Mutating an antibody against an anti-anti-sigma factor

The target was an anti-anti-sigma factor from Actinoplanes friuliensis.

Target sequence: MVRVTVSGDVDAGTAPMLDRALQQALDQGQDRLEIDLAGVTHFSCAGLVVLVQTAERCRGDFVVVRTAAAVRRLLRVLDPPPLPSASSEGVTAELRF

Starting antibody Fv, numbered sequentially along each chain: VH: EVQLVESGGGLVKPGGSLKLSCTASGFTFSNYDMSWVRQTPEKRLEWVAFIDPDGSEKYYPDTVKGRFTISRDNAENTLYLQMSSLKSEDTAIYYCARVLFGLFNYWGLGTTLTVSS VL: DIQMTQSPSSLSASLGGRVTITCKASQDIDDLLAWYQHKPGKGPRLLIHYAEYPRPGIPSRFSGSGSGRDYSFSISNLEPEDVATYYCLQLFSGYSFGAGTKLELK

In silico complex, binder last:
């Protein structure tokens, strides 16, 4: 399992860096890629494009484990359950924008 | 490869009931929102029902609310649509769809329901 | 309820030509709009997501644009395989499809 944690603004300027980090996470070949969006303060459609394209490239599971109000405003049908108490033995990337 | 195969369509009289099934393969079914979408004889597409991965959240348009119930069996990779109090305007091809961030990105071939006297 | 007004209802065009289809939403939908292609006997096919972004693998001759309430979808260099019915979909609040545009070749 690989987890990517994102905080700050995701917009047209930062979405390319998110895309690169998610591509690097996919290249690790794990069965499950998790993304944590709880720290996101702004989220535009450029971010949704990256998430959708990552999910379509993922051979295993791609799961949003936490979300934020800024993301929910754009994705009304996505509201993941709270994170379970987790051992962080998977690779974790932290992105601060 | 992602596959969705609908079944259970047929001819039903008004007021009748029918249950549709959709068998999923090629992905981890329990991780995805799922939906039913129908195409009317007039070639209009209409969203019918939505269910989240664990089945705890379900949504319907007003046109079917109270008459249709979406459900899922994650152990059997199967999505269901229980339809009751059927009307002639429910005549349609019913598609099973996988939902990805709000988008219907994979669809089955559909199963046909005809509601006719 | 968000209403989607799609026009025209049908089109006839020549091979190699260009067509444009429009959808107007009854309110601002923040680019939460998709374009689908539908051929008889098959499930609909997602072409353009979030107003302007092609799905991976979609030919570059398909494009989308627009914002707010007003959205457009274009096909350039028309090929015989493009004969289909095209639908917009808003996913901002619930789901609403446009009425569809049937494309035929002359």
């Amino acid at each position: 399992m690989v987890r990517v944690t994102v905080s700050g603004d995701v917009d047209a300027g930062t979405a390319p860096m998110l895309d690169r980090a998610l591509q690097q996470a996919l290249d690790q070949g794990q069965d499950r890629l998790e993304i944590d969006l709880a720290g996101v303060t702004h989220f535009s459609c450029a971010g949704l494009v990256v998430l959708v394209q990552t999910a379509e490239r993922c051979r295993g599971d791609f799961v949003v484990v936490r979300t934020a109000a800024a993301v929910r405003r754009l994705l009304r049908v996505l509201d993941p359950p709270p994170l379970p108490s987790a051992s962080s033995e998977g690779v974790t990337a932290e992105l601060r924008f | 490869e992602v596959q969705l195969v609908e079944s259970g369509g047929g001819l039903v009289k008004p007021g009748g009931s029918l249950k549709l099934s959709c068998t999923a393969s090629g992905f981890t079914f329990s991780n995805y929102d799922m939906s039913w979408v129908r195409q009317t004889p007039e070639k209009r597409l209409e969203w019918v029902a939505f269910i989240d991965p664990d089945g705890s959240e379900k949504y319907y348009p007003d046109t079917v609310k109270g008459r249709f119930t979406i459900s899922r069996d994650n152990a059997e990779n199967t999505l269901y649509l229980q339809m009751s109090s059927l009307k002639s305007e429910d005549t349609a091809i019913y598609y099973c769809a996988r939902v990805l961030f709000g988008l219907f990105n994979y669809w089955g071939l559909g199963t046909t329901l005809t509601v006719s006297s | 309820d968000i209403q989607m007004t799609q026009s025209p209802s049908s089109l006839s065009a020549s091979l190699g030509g260009r067509v444009t289809i429009t959808c107007k939403a009854s309110q601002d939908i923040d680019d939460l709009l998709a374009w689908y292609q539908h051929k008889p006997g098959k499930g609909p096919r997602l072409l353009i997501h979030y107003a302007e972004y092609p799905r991976p693998g979609i030919p570059s001759r398909f494009s989308g644009s627009g914002s707010g309430r007003d959205y457009s979808f274009s096909i350039s260099n028309l090929e015989p395989e493009d004969v289909a019915t095209y639908y917009c979909l808003q996913l901002f609040s619930g789901y609403s499809f446009g009425a569809g545009t049937k494309l035929e070749l002359k």

All structures and binding effects here were predicted by computer, and none was measured.

Step 1 made light-chain F92→Y in CDR-L3, where the phenylalanine grazed target R76. Predicted binding was unchanged, and the starting design remained the template, the best design so far. The tyrosine lay against R76 and hydrogen-bonded to it, apparently to little benefit.

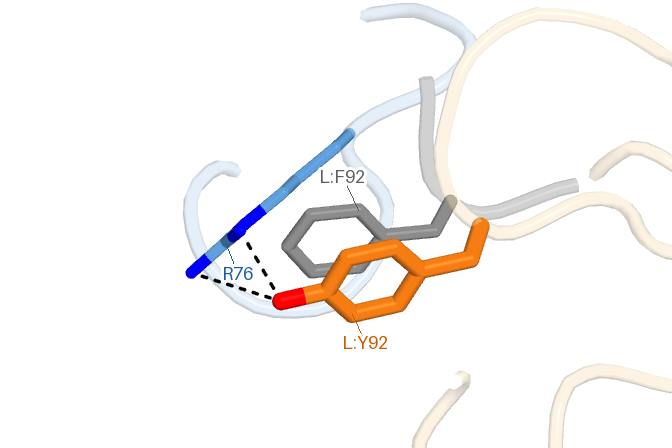
Light-chain F92→Y beside target R76, with the old side chain gray, the new one orange and target residues blue. In every panel, a dashed line is a polar contact in that particular model; the description keeps to bonds found in a majority of the models.

Step 2 combined heavy-chain L100→S + light-chain R55→D. The leucine, in CDR-H3, rested on target V52 and A55, while the arginine, in CDR-L2, formed a salt bridge with target E56. The variant scored below the template. Neither replacement held a steady contact. Serine probably covered the hydrophobic patch poorly, and aspartate may have repelled E56.

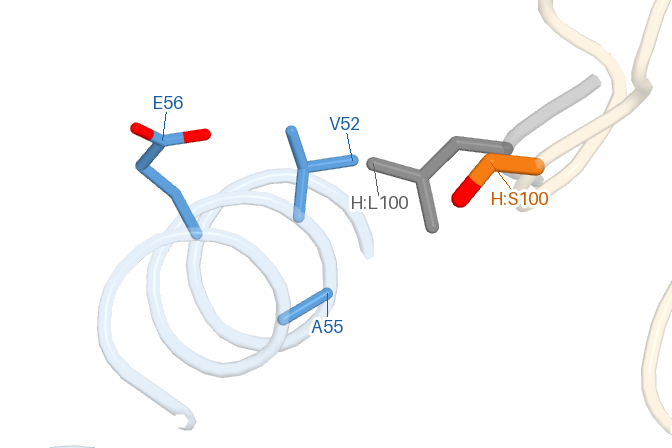
Heavy-chain L100→S with target V52, A55 and E56.

Step 3 paired light-chain D30→N + F92→W. The CDR-L1 aspartate only brushed target C45, as F92 did target R76. The pair scored level with the template. Tryptophan leaned on target L74 and R76, while asparagine stayed peripheral, so added contact at this edge seemed to matter little.

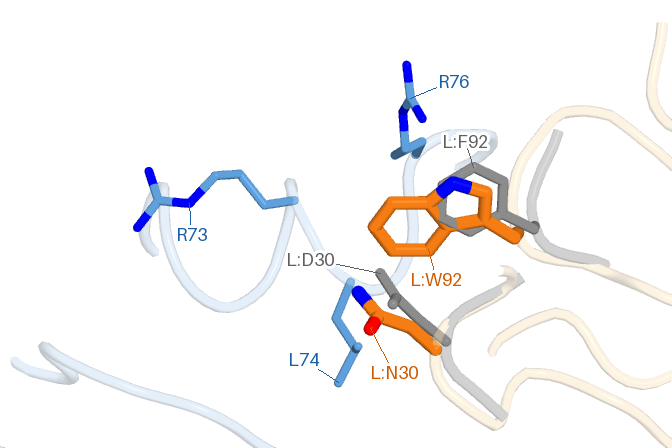
Light-chain D30→N + F92→W near target R73, L74 and R76.

Step 4 tried light-chain D31→G + F92→W, replacing residues that skimmed target C45 and R76, respectively. The calculation showed no preference. Glycine had no steady contact, while tryptophan met R76 and gained a backbone hydrogen bond with it. Both positions appeared tolerant.

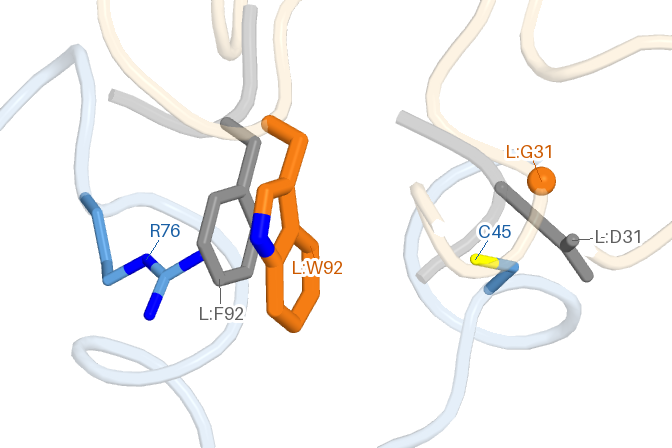
Light-chain D31→G + F92→W near target C45 and R76.

Step 5 made light-chain Y50→W + Y95→F. Y50, in CDR-L2, covered target L48, V49 and V52, and Y95, in CDR-L3, grazed target V77. The variant scored far below the template. No reliable complex emerged. Tryptophan may have been too bulky against the target helix, although the lost hydroxyl at 95 could also have mattered.

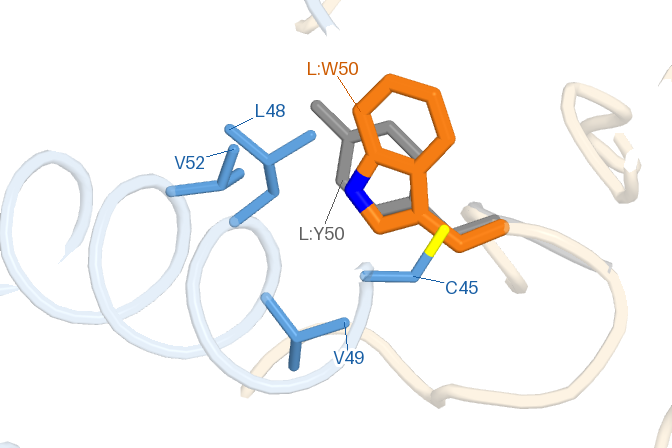
Light-chain Y50→W with target C45, L48, V49 and V52.

Step 6 brought heavy-chain L100→I + N105→K, both in CDR-H3. The leucine sat on target V52 and A55, and the asparagine just reached target E56. The pair was predicted to diminish binding. Lysine formed a salt bridge with E56, but isoleucine made only faint contact with V52 and A55. Its branching near the backbone may have cost more than the charge pair returned.

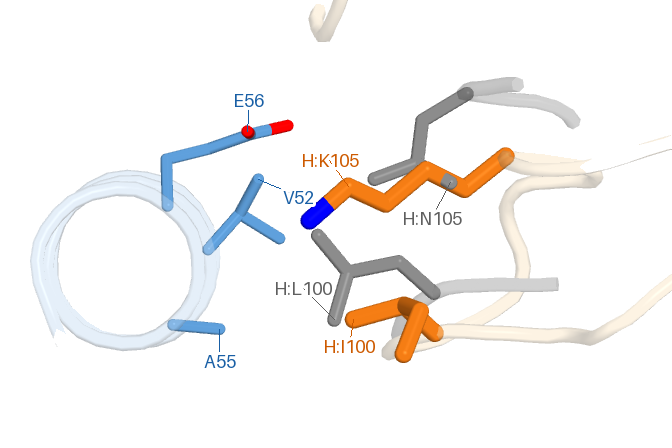
Heavy-chain L100→I + N105→K with target V52, A55 and E56.

Step 7 joined heavy-chain N31→L + D33→A in CDR-H1. The asparagine hydrogen-bonded to target D61 and touched V63 on the same strand, while the aspartate had no steady partner. This design was predicted to bind more tightly and became the template. Leucine lay against D61 and V63, alanine made no steady contact, and light-chain P56 now met target Q53. Either hydrophobic packing or removal of an unpaired charge could have helped.

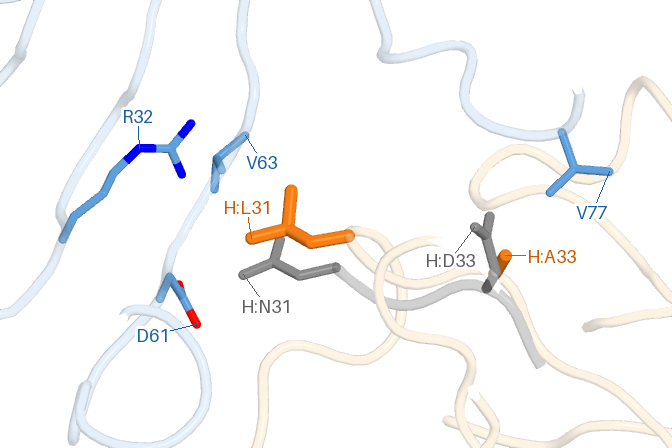
Heavy-chain N31→L + D33→A near target R32, D61, V63 and V77.

Step 8 tested heavy-chain L31→S + light-chain Y50→T, replacing the leucine on target D61 and V63 and the tyrosine on target L48, V49 and V52. The variant scored about even, and the template stayed. Threonine retained L48 and V49, serine hydrogen-bonded to target R32, and heavy-chain Y32 bonded to D61. New polar contacts may have offset lost packing, and neither old side chain looked indispensable.

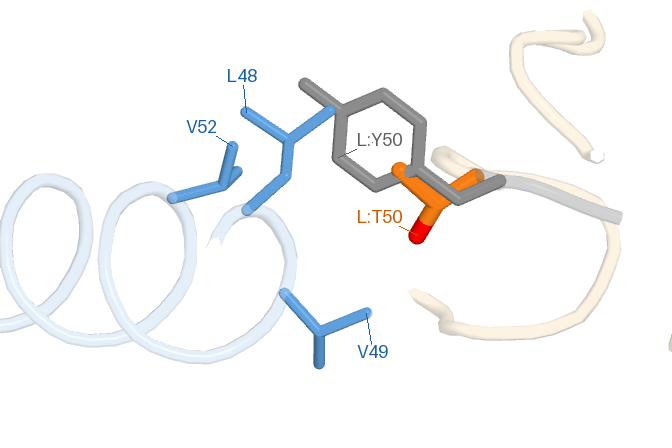
Light-chain Y50→T with target L48, V49 and V52.

Step 9 made light-chain L32→F, at a CDR-L1 residue resting on target C45 and L74. The calculation disfavored it. Phenylalanine also reached target L48, but the antibody shifted, separating heavy-chain F101 from target L78 and light-chain P56 from target Q53. The ring was probably too large for this spot.

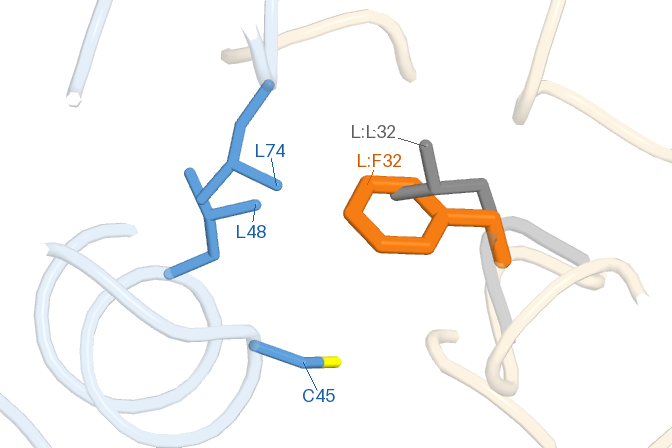
Light-chain L32→F with target C45, L48 and L74.

Step 10 combined heavy-chain T28→S + light-chain Y53→F. The CDR-H1 threonine hydrogen-bonded to target D61, and the CDR-L2 tyrosine touched target V49. Predicted binding held steady. Both contacts survived, suggesting that the hydroxyl at 28 and the ring at 53 were the useful parts.

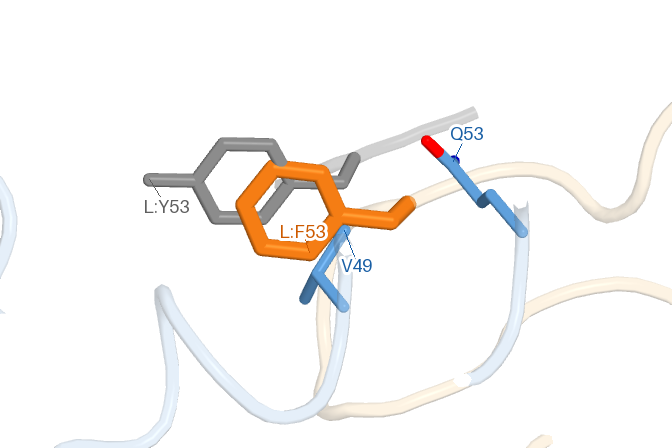
Light-chain Y53→F with target V49 and Q53.

Step 11 paired light-chain D30→N + F92→Y. In this template, D30 brushed target C45 and L74, and F92 had a backbone hydrogen bond with target R76. The variant scored alongside the template. Asparagine remained marginal and tyrosine only grazed R76, again suggesting a forgiving edge.

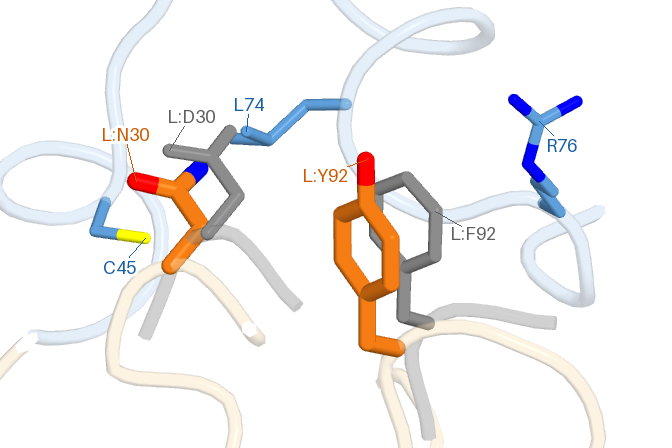
Light-chain D30→N + F92→Y near target C45, L74 and R76.

Step 12 made light-chain R55→F, replacing the arginine that lay against target E56 in a salt bridge. The mutation was predicted to boost binding and entered the template. Phenylalanine contacted target V52 as well as E56, which gained a salt bridge from heavy-chain R98 and a hydrogen bond from heavy-chain Y106. The ring probably extended the hydrophobic cover while these neighbors satisfied the charge.

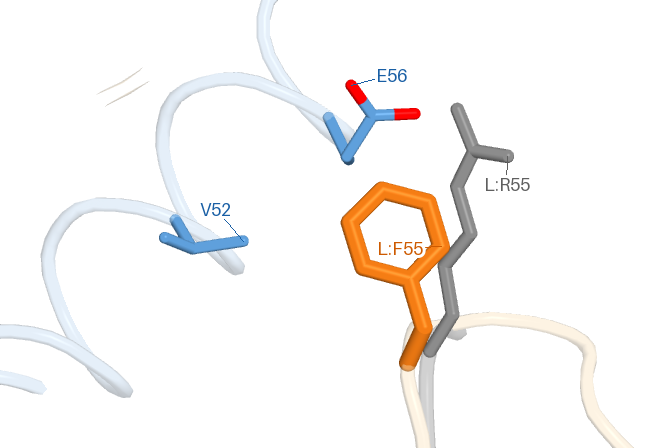
Light-chain R55→F with target V52 and E56.

Step 13 tried light-chain D30→N + D31→N. Both aspartates skimmed target C45, and D30 also skimmed L74. The design scored above the template and replaced it. The asparagines made the same faint contacts, leaving the gain unexplained. Reduced negative charge may have helped, although earlier variants lacking just one of these charges had shown no advantage.

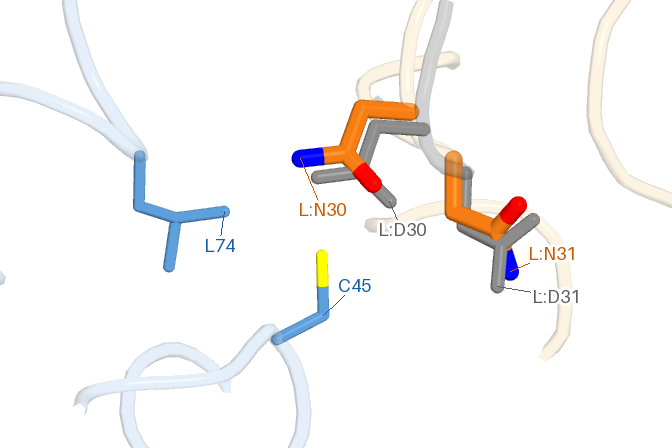
Light-chain D30→N + D31→N near target C45 and L74.

Step 14 made heavy-chain D52→Q + F101→R. The CDR-H2 aspartate had no steady partner, whereas the CDR-H3 phenylalanine nestled among target L51, V52, F62 and V64. The variant was expected to be a much weaker binder. It could not be placed on the target with confidence. A charge in that hydrophobic pocket was the likelier cause, though the mutations were not tested separately.

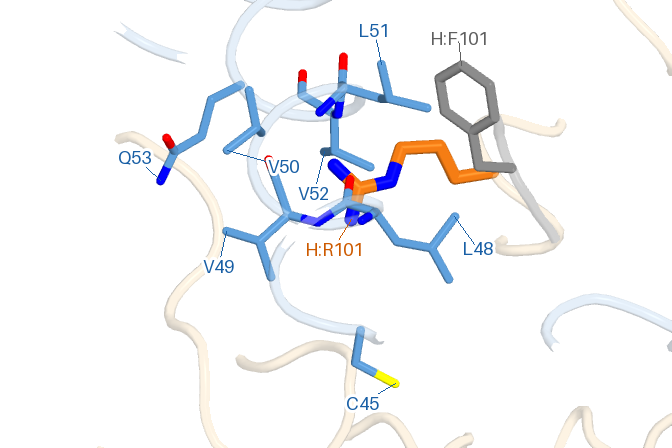
Heavy-chain F101→R, overlaid on the template's pose, near target L48, L51 and V52.

Step 15 combined heavy-chain L103→W + light-chain F92→W. The CDR-H3 leucine brushed target V52, and the phenylalanine rested on target R76. The calculation strongly disfavored the pair. Neither tryptophan held a steady contact, and light-chain Y50 lost V52. Since W92 had been tolerated in an earlier template, crowding by W103 was the likelier explanation.

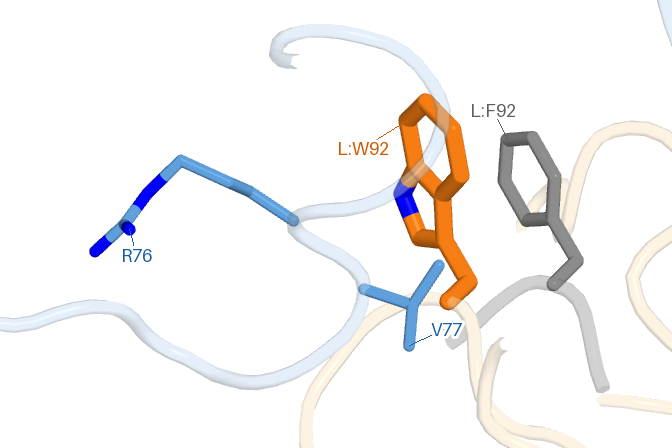
Light-chain F92→W near target R76 and V77.

Step 16 tested heavy-chain F101→W + light-chain N31→L. F101 occupied the pocket of target L51, V52, F62 and V64, and N31 grazed target C45. The variant was predicted to bind far more weakly. Tryptophan kept the pocket contacts and added target L75 and P81, but light-chain Y50 lost target V52, and leucine stayed marginal. The larger ring may have disturbed the surrounding fit, though a cost from leucine could not be excluded.

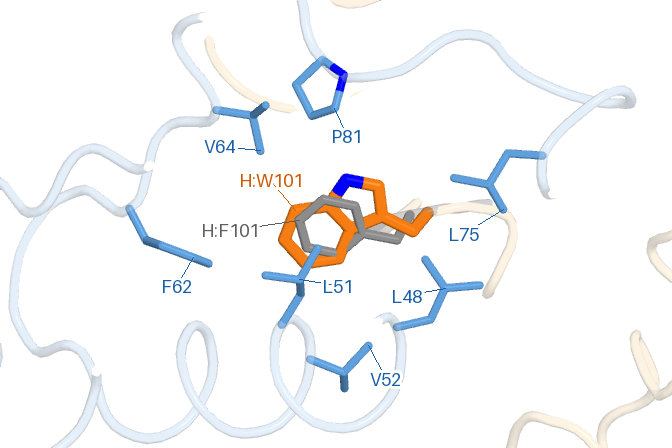
Heavy-chain F101→W among target L48, L51, V52, F62, V64, L75 and P81.

Step 17 made heavy-chain N105→D + light-chain F55→R. The asparagine hydrogen-bonded to target E56, and the phenylalanine covered target V52 and E56. The pair scored below the template. Arginine regained its salt bridge, but aspartate made no steady contact, and heavy-chain R98 and Y106 lost their bonds to E56. The restored bridge apparently could not replace that network, and aspartate may have added repulsion.

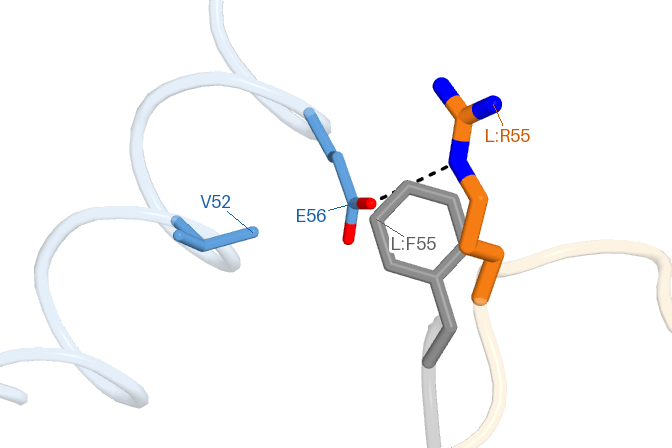
Light-chain F55→R with target V52 and E56.

The best design came from step 13. It carried heavy-chain N31→L + D33→A and light-chain D30→N + D31→N + R55→F, and it scored far above the start, with a confidently predicted interface.

Final design: VH: EVQLVESGGGLVKPGGSLKLSCTASGFTFSLYAMSWVRQTPEKRLEWVAFIDPDGSEKYYPDTVKGRFTISRDNAENTLYLQMSSLKSEDTAIYYCARVLFGLFNYWGLGTTLTVSS VL: DIQMTQSPSSLSASLGGRVTITCKASQDINNLLAWYQHKPGKGPRLLIHYAEYPFPGIPSRFSGSGSGRDYSFSISNLEPEDVATYYCLQLFSGYSFGAGTKLELK

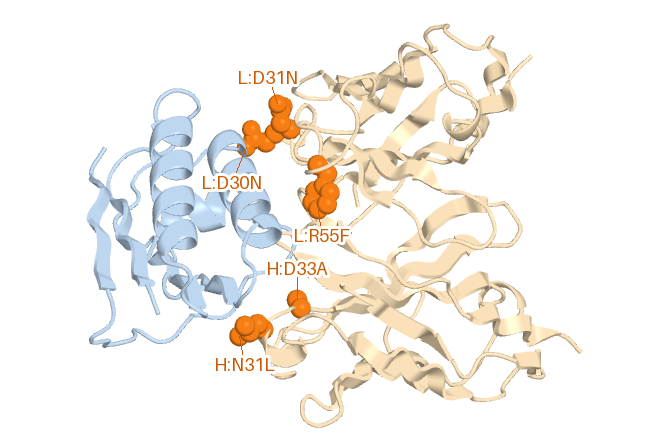
The final complex, with the target pale blue, the antibody pale orange and side chains differing from the start as orange spheres.

Overall, the predictions favored closely fitted hydrophobic cover of the target helix around V52. That meant phenylalanine at heavy-chain 101 in the pocket of target L51, V52, F62 and V64, leucine at heavy-chain 100 and light-chain 32, and phenylalanine at light-chain 55. Target E56 was best served by heavy-chain R98, N105 and Y106 together. At the margins, a hydroxyl at heavy-chain 28 suited target D61, and light-chain 92 accepted several aromatics near target R76. Leucine and alanine at heavy-chain 31 and 33 were favored as a pair, as were asparagines at light-chain 30 and 31.

The predictions argued against extra bulk at light-chain 32 and, less certainly because the mutations came in pairs, against tryptophan at light-chain 50 or heavy-chain 101 and 103, charge in the pocket, and acidic side chains beside target E56. A new contact or salt bridge alone did not ensure a better prediction.